# Fitting a nanobody to a DUF952 protein

An arginine sits on a helix of the target, a DUF952 domain-containing protein from *Paenibacillus*, with two isoleucines for neighbors and a β-strand close by. This patch is where a 121-residue nanobody is modelled to dock. Everything said here about binding comes from prediction, and the structures too are computed rather than measured.

The target sequence, which may be one domain of the protein: MTIFHFVGQREWDKARGSKCYEPDSLKSEGFIHCCTRIQISGLARRLCEDQPNILLLEMDEALVKKRVIHEDLYGNNQLFPHIYGELNLDAVIGVYTVESAEGDQVTLTPCIDLL

The starting nanobody: QVQLQESGGGLVQAGGSLRLSCAASRSFFILLDVNWYRQPPGMQRELVATITNDGTINYADSVKGRFTISRDRARNTVYLQMNSLKPEDTGVYYCNADLRDTEKNTLIIYWGQGTQVTVSS

Here is the predicted structure of the unmutated complex.
Amino acid sequence: MTIFHFVGQREWDKARGSKCYEPDSLKSEGFIHCCTRIQISGLARRLCEDQPNILLLEMDEALVKKRVIHEDLYGNNQLFPHIYGELNLDAVIGVYTVESAEGDQVTLTPCIDLL
Amino acid sequence: QVQLQESGGGLVQAGGSLRLSCAASRSFFILLDVNWYRQPPGMQRELVATITNDGTINYADSVKGRFTISRDRARNTVYLQMNSLKPEDTGVYYCNADLRDTEKNTLIIYWGQGTQVTVSS
Repeated sequence: MTIFHFVGQREWDKARGSKCYEPDSLKSEGFIHCCTRIQISGLARRLCEDQPNILLLEMDEALVKKRVIHEDLYGNNQLFPHIYGELNLDAVIGVYTVESAEGDQVTLTPCIDLL
Repeated sequence: QVQLQESGGGLVQAGGSLRLSCAASRSFFILLDVNWYRQPPGMQRELVATITNDGTINYADSVKGRFTISRDRARNTVYLQMNSLKPEDTGVYYCNADLRDTEKNTLIIYWGQGTQVTVSS
């Protein structure tokens, strides 16, 4: 199954120089926030309003070494994938620049060189 | 303009068949990965079938052996053939696709507007 993560370009650039990715949420909340394909458009709309240069990571859940739990911790009436630990970078099978998000439509530019 | 056209829904009696279509209307948009979802009344949207650009196919357990997903690359269309329909197959069916915009070299994740499938007993 494919799961996704939004990350700023600067944060991803730093992670690529390391063996793994450890966002701030791992320390503050204990897990990495992810989403399913259905959840991309809603999250992309909110994130694109607040900040530029957002990337979308595409991950193969079967390649993620740490535990992934699909759960509703915040009462959203939907399950979100959460990675309980650092993300091994070889689980990332695609990287995209989020160009725009309007309604349920999301436009992405593949970043083949950023894998 | 980006256009993903769904068709083929309707009312059918249990045991009947329907064929849903998901098509890109412009030659510079290429369908890549295509997913069919359905939303039963009062429930969350659930994955039904997937066909990847390289031809990998997956089905939800509830539809295996009854539904067939297929691709016609010449028509830039993906089909969902639904046989032996049951009342529990009732819902709004959505096509969700990755579209390659070959003019801009971008990928568009696009959701169709949905088509109603109603299976009466």

Residues are numbered sequentially along each chain, without an antibody numbering scheme. The nanobody's CDR3 runs along the target's strand, with binder Leu107 and Ile109 making backbone hydrogen bonds to target Leu108 and Val106. On the helix, target Arg37 meets binder Asn96 and Asp98, while target Ile38 touches the framework residues Tyr37 and Trp111.

A script picks the mutations, all on the nanobody, and each round is compared with the running best.

## Round 1: Ile108Lys/Tyr110Leu

Binder Ile108 and Tyr110 both rest against target Gln105. What happens when one becomes charged and the other loses its ring?

The calculation sees little difference, and the starting design stays. Lys108 shifts to target Thr107 and hydrogen-bonds to it, while Leu110 still touches Gln105. The new bond brings no evident net gain.

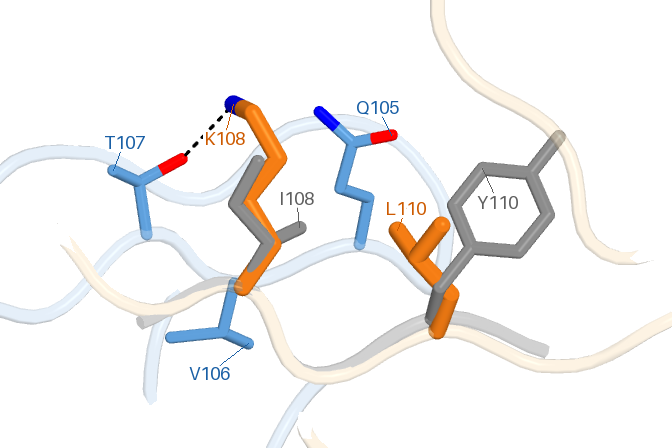
Ile108Lys/Tyr110Leu beside target Gln105, Val106 and Thr107, with old side chains in gray, new ones in orange and target residues in blue. Dashes in these pictures mark polar contacts in a single prediction; only those that persist from model to model count as bonds in the text.

## Round 2: Asn96Val/Leu107Phe

Binder Asn96 hydrogen-bonds to target Arg37, and Leu107 lies against target Tyr96 and Leu108. Can these positions take a nonpolar valine and a larger phenylalanine?

The predicted effect is strongly negative. The model no longer places the nanobody with confidence, so there are no contacts to interpret, and either mutation could be responsible.

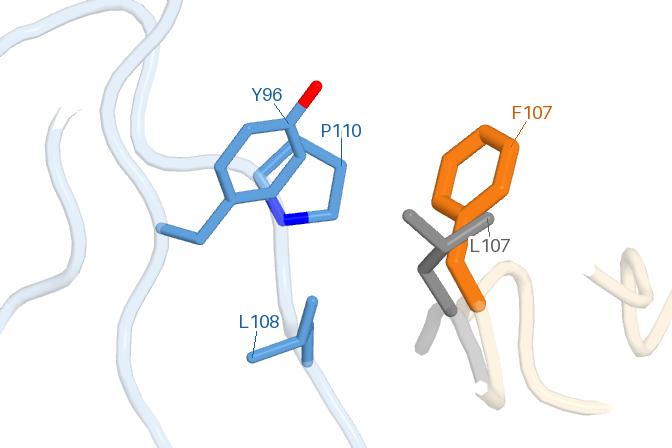
Leu107Phe with target Tyr96, Leu108 and Pro110.

## Round 3: Thr106Gln

Binder Thr106 touches target Thr107. Does a longer polar side chain change anything?

It is expected to help, and Thr106Gln enters the running best. Gln106 keeps the old contact and adds a hydrogen bond to target Thr109, plausibly because its amide reaches farther than threonine's hydroxyl. Elsewhere, binder Trp111 gains a backbone hydrogen bond to target Asp104, and Asn96 packs less against target Arg37.

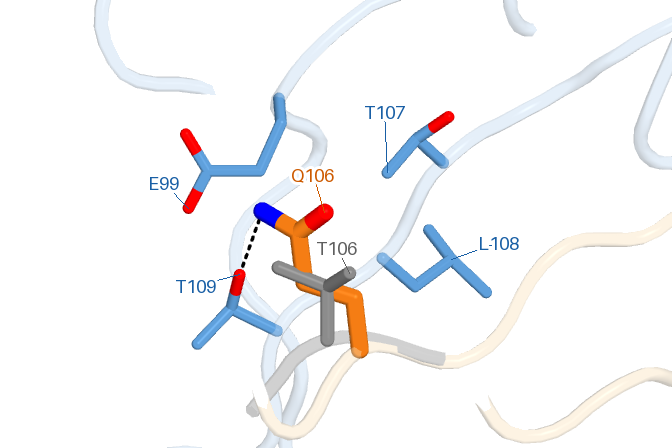
Thr106Gln near target Glu99, Thr107, Leu108 and Thr109.

## Round 4: Asp98Gly/Ile108Arg/Tyr110Trp

Binder Asp98 forms a salt bridge with target Arg37, while Ile108 and Tyr110 flank target Gln105. How does the design fare without that acid and with two bulkier residues along the strand?

The calculation disfavors the combination. Gly98 makes no lasting contact, though binder Asp33 takes over the salt bridge. Arg108 hydrogen-bonds to target Thr107, Trp110 leans on Gln105, and binder Trp111 loses its backbone bond. With the bridge replaced, the cost is hard to assign.

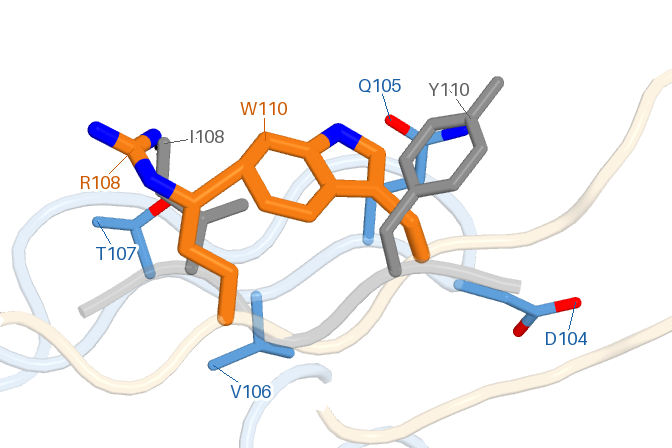
Ile108Arg/Tyr110Trp with target Asp104, Gln105, Val106 and Thr107.

## Round 5: Tyr110Leu

Binder Tyr110 lies against target Gln105. What does leucine do here on its own?

The predicted effect is about neutral, leaving the running best unchanged. Leu110 keeps the contact, although binder Ile109 slips off target Ile40 and Trp111 loses its backbone bond. The aromatic ring appears dispensable.

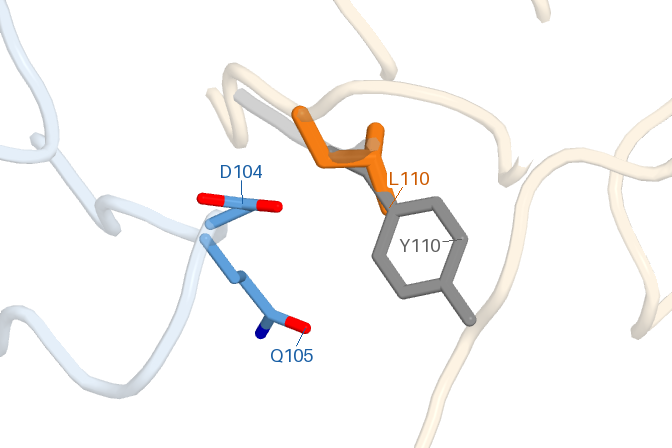
Tyr110Leu next to target Asp104 and Gln105.

## Round 6: Gln106Met

Binder Gln106 touches target Thr107 and hydrogen-bonds to Thr109. Will methionine, similar in length but nonpolar, serve instead?

This swap is expected to hurt badly. Met106 still touches Thr107 but lacks the hydrogen bond, and binder Ile109 loses target Ile40. Since both threonine and glutamine do better, this spot beside two target hydroxyls probably prefers a polar partner.

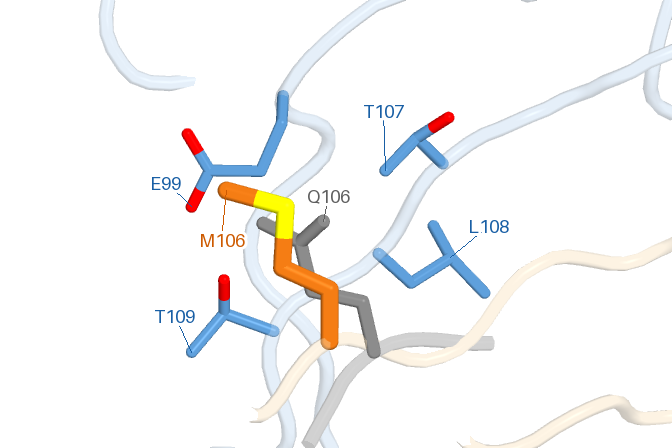
Gln106Met among target Glu99, Thr107, Leu108 and Thr109.

## Round 7: Ile108Gln/Ile109Glu

Binder Ile108 touches target Gln105, while Ile109 nestles against target Ile40 and Leu108. Can both isoleucines turn polar?

The pair is heavily disfavored by the calculation, and no reliable docking emerges. Putting a charge against hydrophobic side chains is usually costly, which makes Glu109 the likelier cause, though it is not tested alone.

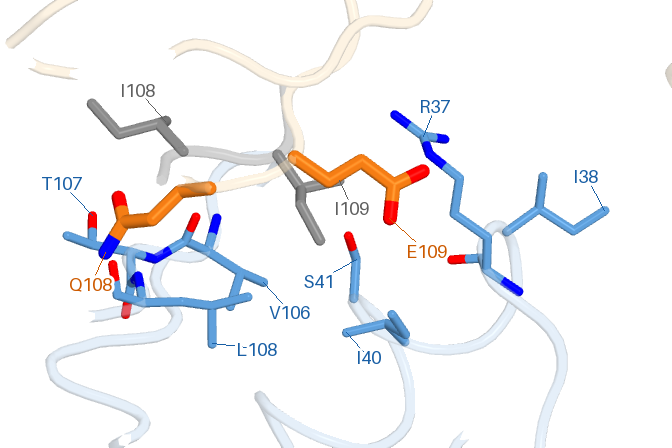
Ile108Gln/Ile109Glu laid onto the earlier design's pose, with target Arg37, Ile38, Ile40, Ser41 and Val106 through Leu108.

## Round 8: Asp33Trp/Gln106Trp

Binder Asp33, in CDR1, has no persistent target contact, whereas Gln106 meets target Thr107 and Thr109. What does a tryptophan at each position do?

The predicted effect is large and negative, and the nanobody's placement becomes uncertain. A bulky ring may suit the threonines poorly, but the change at position 33 could also be to blame.

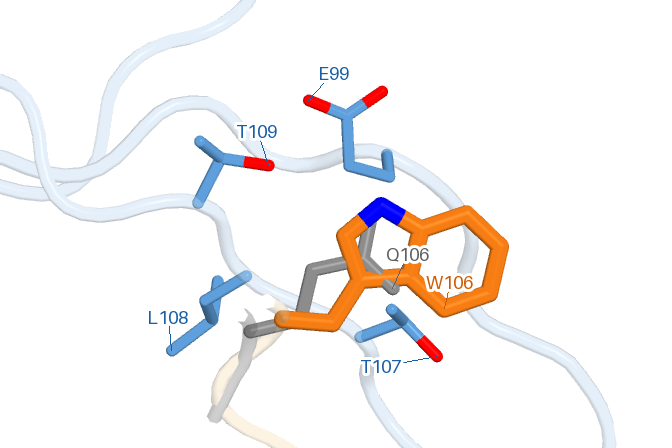
Gln106Trp beside target Glu99, Thr107, Leu108 and Thr109.

## Round 9: Asn35His/Ile109Leu/Tyr110Asp

Binder Asn35, in CDR1, only grazes target Arg37. Ile109 sits against target Ile40 and Leu108, and Tyr110 against Gln105. How do a histidine, a leucine and an aspartate compare?

The calculation favors the trio, and all three are carried forward. His35 packs against Arg37 and hydrogen-bonds to it, Leu109 preserves the isoleucine's contacts, and Asp110 adds a hydrogen bond to Gln105. These new polar contacts may outweigh the bonds lost by binder Gln106 and Trp111, but the round cannot divide the credit.

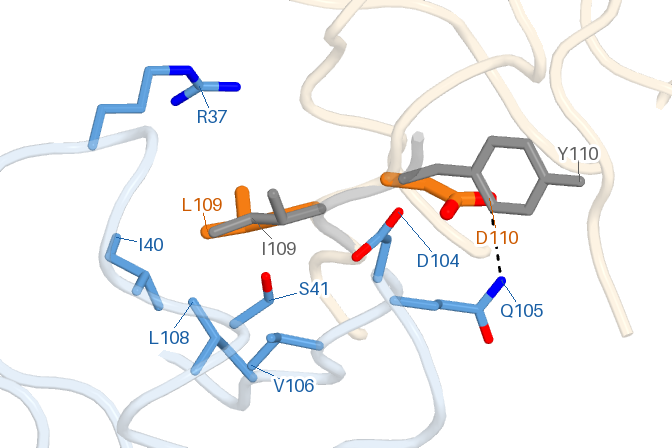
Ile109Leu/Tyr110Asp with target Arg37, Ile40, Ser41, Asp104, Gln105, Val106 and Leu108.

## Round 10: Ile108Val/Asp110His

Binder Ile108 touches target Gln105, and Asp110 hydrogen-bonds to it. What follows from trimming the first and giving the second a ring?

Together they are expected to hurt. Val108 touches target Gln105 and Thr107, while His110 bonds to the backbone of target Asp104 in place of Gln105. Binder Gln106 and Trp111 even recover their hydrogen bonds, so more contacts need not mean a better prediction. Losing the aspartate's bond is one possible cause.

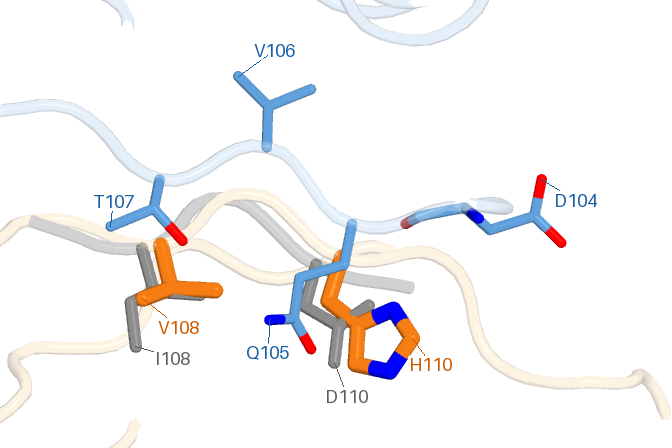
Ile108Val/Asp110His near target Asp104, Gln105, Val106 and Thr107.

## Round 11: Leu107Pro/Ile108Glu/Asp110Pro

Binder Leu107 pairs its backbone with target Leu108, while Ile108 and Asp110 contact target Gln105. Can this stretch accommodate two prolines and a glutamate?

The calculation strongly disfavors the set and finds no dependable binding position. Proline has no backbone NH to donate and fits poorly in paired strands, so disrupted pairing is a reasonable guess, though the glutamate may contribute.

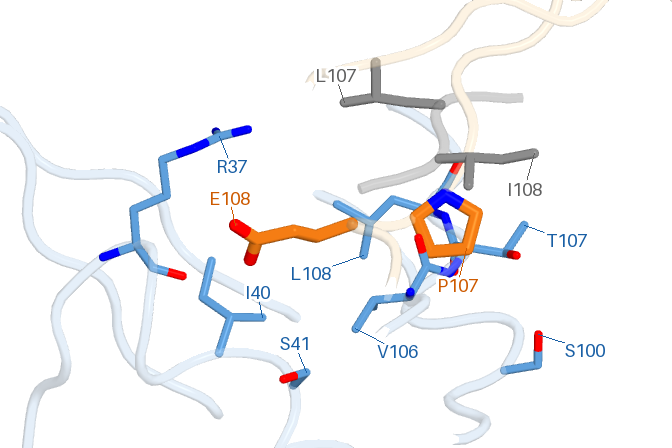
Leu107Pro/Ile108Glu laid onto the earlier design's pose, with target Arg37, Ile40, Ser41, Ser100 and Val106 through Leu108.

## Round 12: Asn96Gln/Leu109Tyr

Binder Asn96 hydrogen-bonds to target Arg37, and Leu109 contacts target Ile40 and Leu108. Is there room to enlarge both?

The predicted effect is sharply negative. Gln96 touches Arg37 without the hydrogen bond. Tyr109 keeps the strand pairing and reaches Arg37's backbone, but it leaves target Leu108. The ring may be too large for a spot that suits leucine and isoleucine, although Gln96 may share the cost.

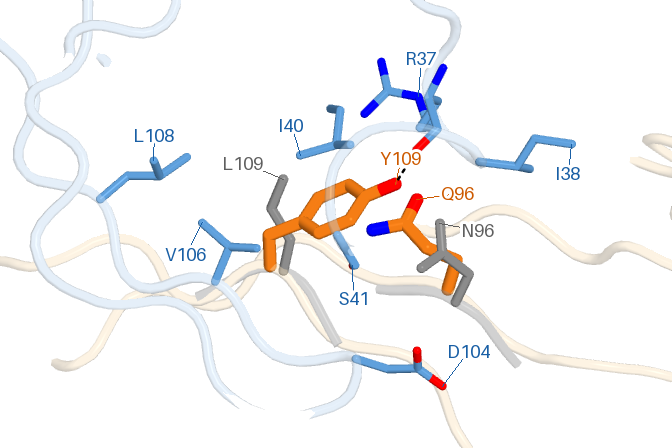
Asn96Gln/Leu109Tyr with target Arg37, Ile38, Ile40, Ser41, Asp104, Val106 and Leu108.

## Round 13: Asp98Gly

Binder Asp98 holds a salt bridge to target Arg37. How much does removing just this side chain matter?

Hardly at all, by the calculation, and the running best keeps Asp98. Gly98 only brushes the arginine, so the bridge seems optional in this design, perhaps because binder His35 and Asn96 also engage Arg37.

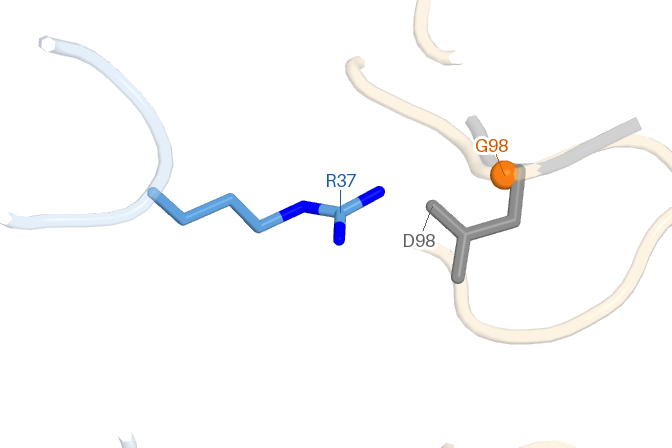
Asp98Gly facing target Arg37.

## Round 14: Asn96Phe/Leu109Ile

Binder Asn96 hydrogen-bonds to target Arg37, while Leu109 packs against target Ile40 and Leu108. What comes of an aromatic ring at the first position and a return to isoleucine at the second?

The predicted effect is positive, and both mutations join the running best. Phe96 lies against target Arg37 and Ile38. Ile109 retains only the backbone pairing with target Val106, binder His35 lets go of Arg37, and Gln106 regains its bond to target Thr109. A ring covering both the arginine and its hydrophobic neighbor is an appealing explanation, but Phe96 is not tested alone.

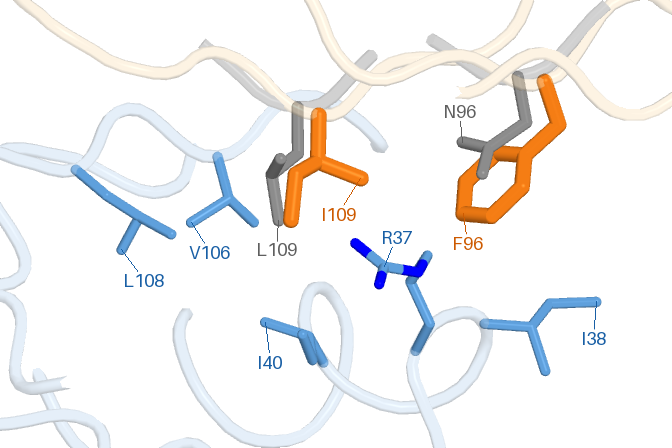
Asn96Phe/Leu109Ile with target Arg37, Ile38, Ile40, Val106 and Leu108.

## Round 15: Asp110Tyr

Binder Asp110 touches and hydrogen-bonds to target Gln105. What if the original tyrosine comes back?

The reversal is expected to hurt. Tyr110 touches Gln105 without the hydrogen bond, and the design falls behind even though binder Ile109 regains target Ile40 and Leu108. This single change supports the aspartate's value, probably as an acceptor for the glutamine's amide.

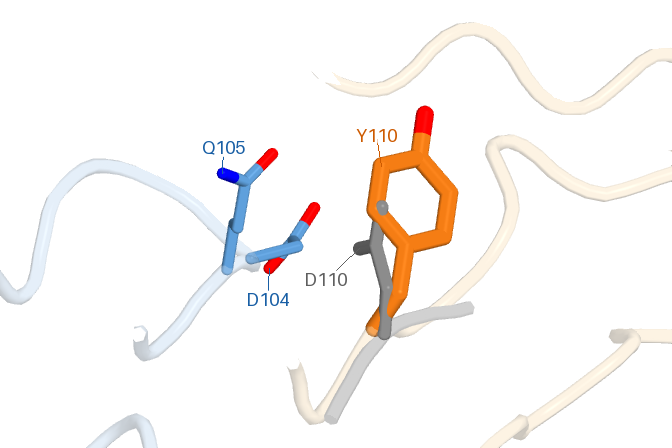
Asp110Tyr beside target Asp104 and Gln105.

## Round 16: Asp101Asn/Asp110Tyr

Binder Asp101 has no regular contact with the target, while Asp110 bonds to target Gln105. Does neutralizing the former alter the response to tyrosine at the latter?

The calculation disfavors this version too. Asn101 stays out of contact, Tyr110 again lacks the hydrogen bond, and binder Gln106 loses its bond to target Thr109. The change at position 110 is probably enough to explain the result.

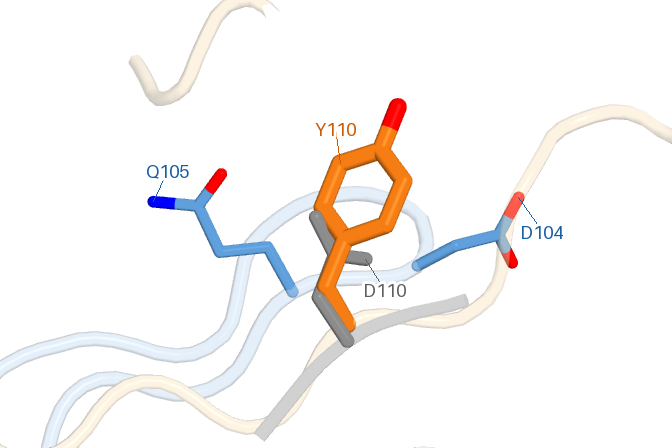
Asp110Tyr with target Asp104 and Gln105.

## Round 17: Asp98Tyr

Binder Asp98 packs against target Arg37 and forms a salt bridge with it. Can tyrosine stand in?

It is expected to hurt a great deal. Tyr98 touches and hydrogen-bonds to Arg37, so the contacts do not explain a drop this large. Because glycine was tolerated earlier, bulk may matter more than the lost charge, though that test preceded Phe96.

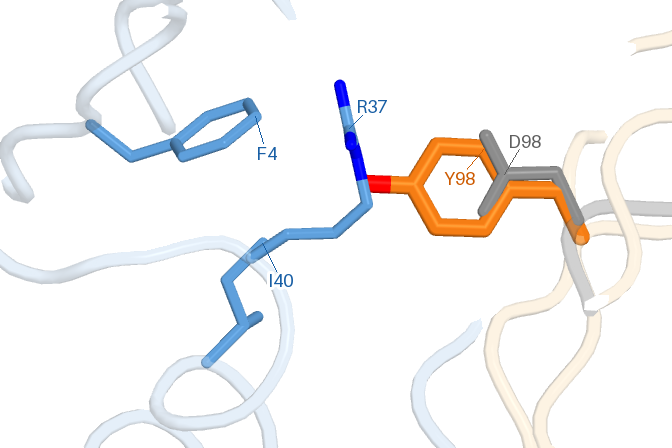
Asp98Tyr near target Phe4, Arg37 and Ile40.

## The resulting design

The overall best is the round 14 design, which differs from the start by Asn35His/Asn96Phe/Thr106Gln/Tyr110Asp. The calculation strongly favors it over the starting nanobody and models its interface with confidence.

Its sequence: QVQLQESGGGLVQAGGSLRLSCAASRSFFILLDVHWYRQPPGMQRELVATITNDGTINYADSVKGRFTISRDRARNTVYLQMNSLKPEDTGVYYCFADLRDTEKNQLIIDWGQGTQVTVSS

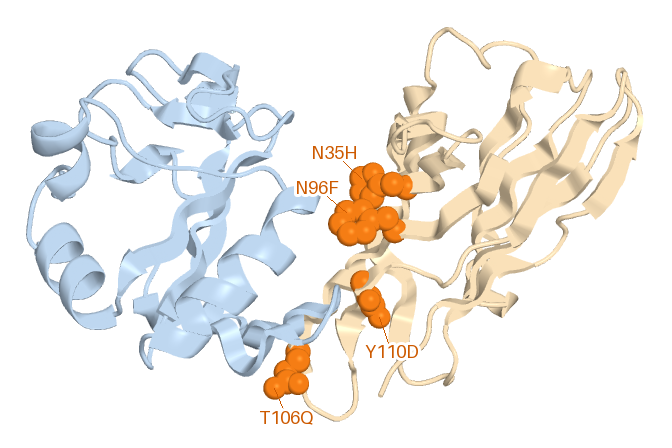
The final complex, with the target in pale blue, the nanobody in pale orange and side chains that differ from the start as orange spheres.

## What this target wants

The predictions favor a CDR3 that pairs with the target's strand through the backbones of binder positions 107 and 109. Leucine at 107 and isoleucine or leucine at 109 suit the hydrophobic surface there. Polar partners are preferred on either side: glutamine at binder 106, by target Thr107 and Thr109, and aspartate at binder 110, by target Gln105. These two have the clearest support from single mutations. Binder 108 keeps its isoleucine, though lysine was tolerated in one pair.

At the helix, the best design covers target Arg37 and Ile38 with phenylalanine at binder 96, while framework Tyr37 and Trp111 also contact Ile38. Binder 98 appears to want a small side chain, with its salt bridge optional in the one design where glycine was tried alone. Binder His35 ends up without a steady contact, so its value is uncertain.

The predictions argue directly against methionine at binder 106, tyrosine at 98 and a return to tyrosine at 110. With less certainty, because they came only in combinations, they also warn against prolines in the paired stretch, large rings at 106 or 107, and a charge or a ring at 109.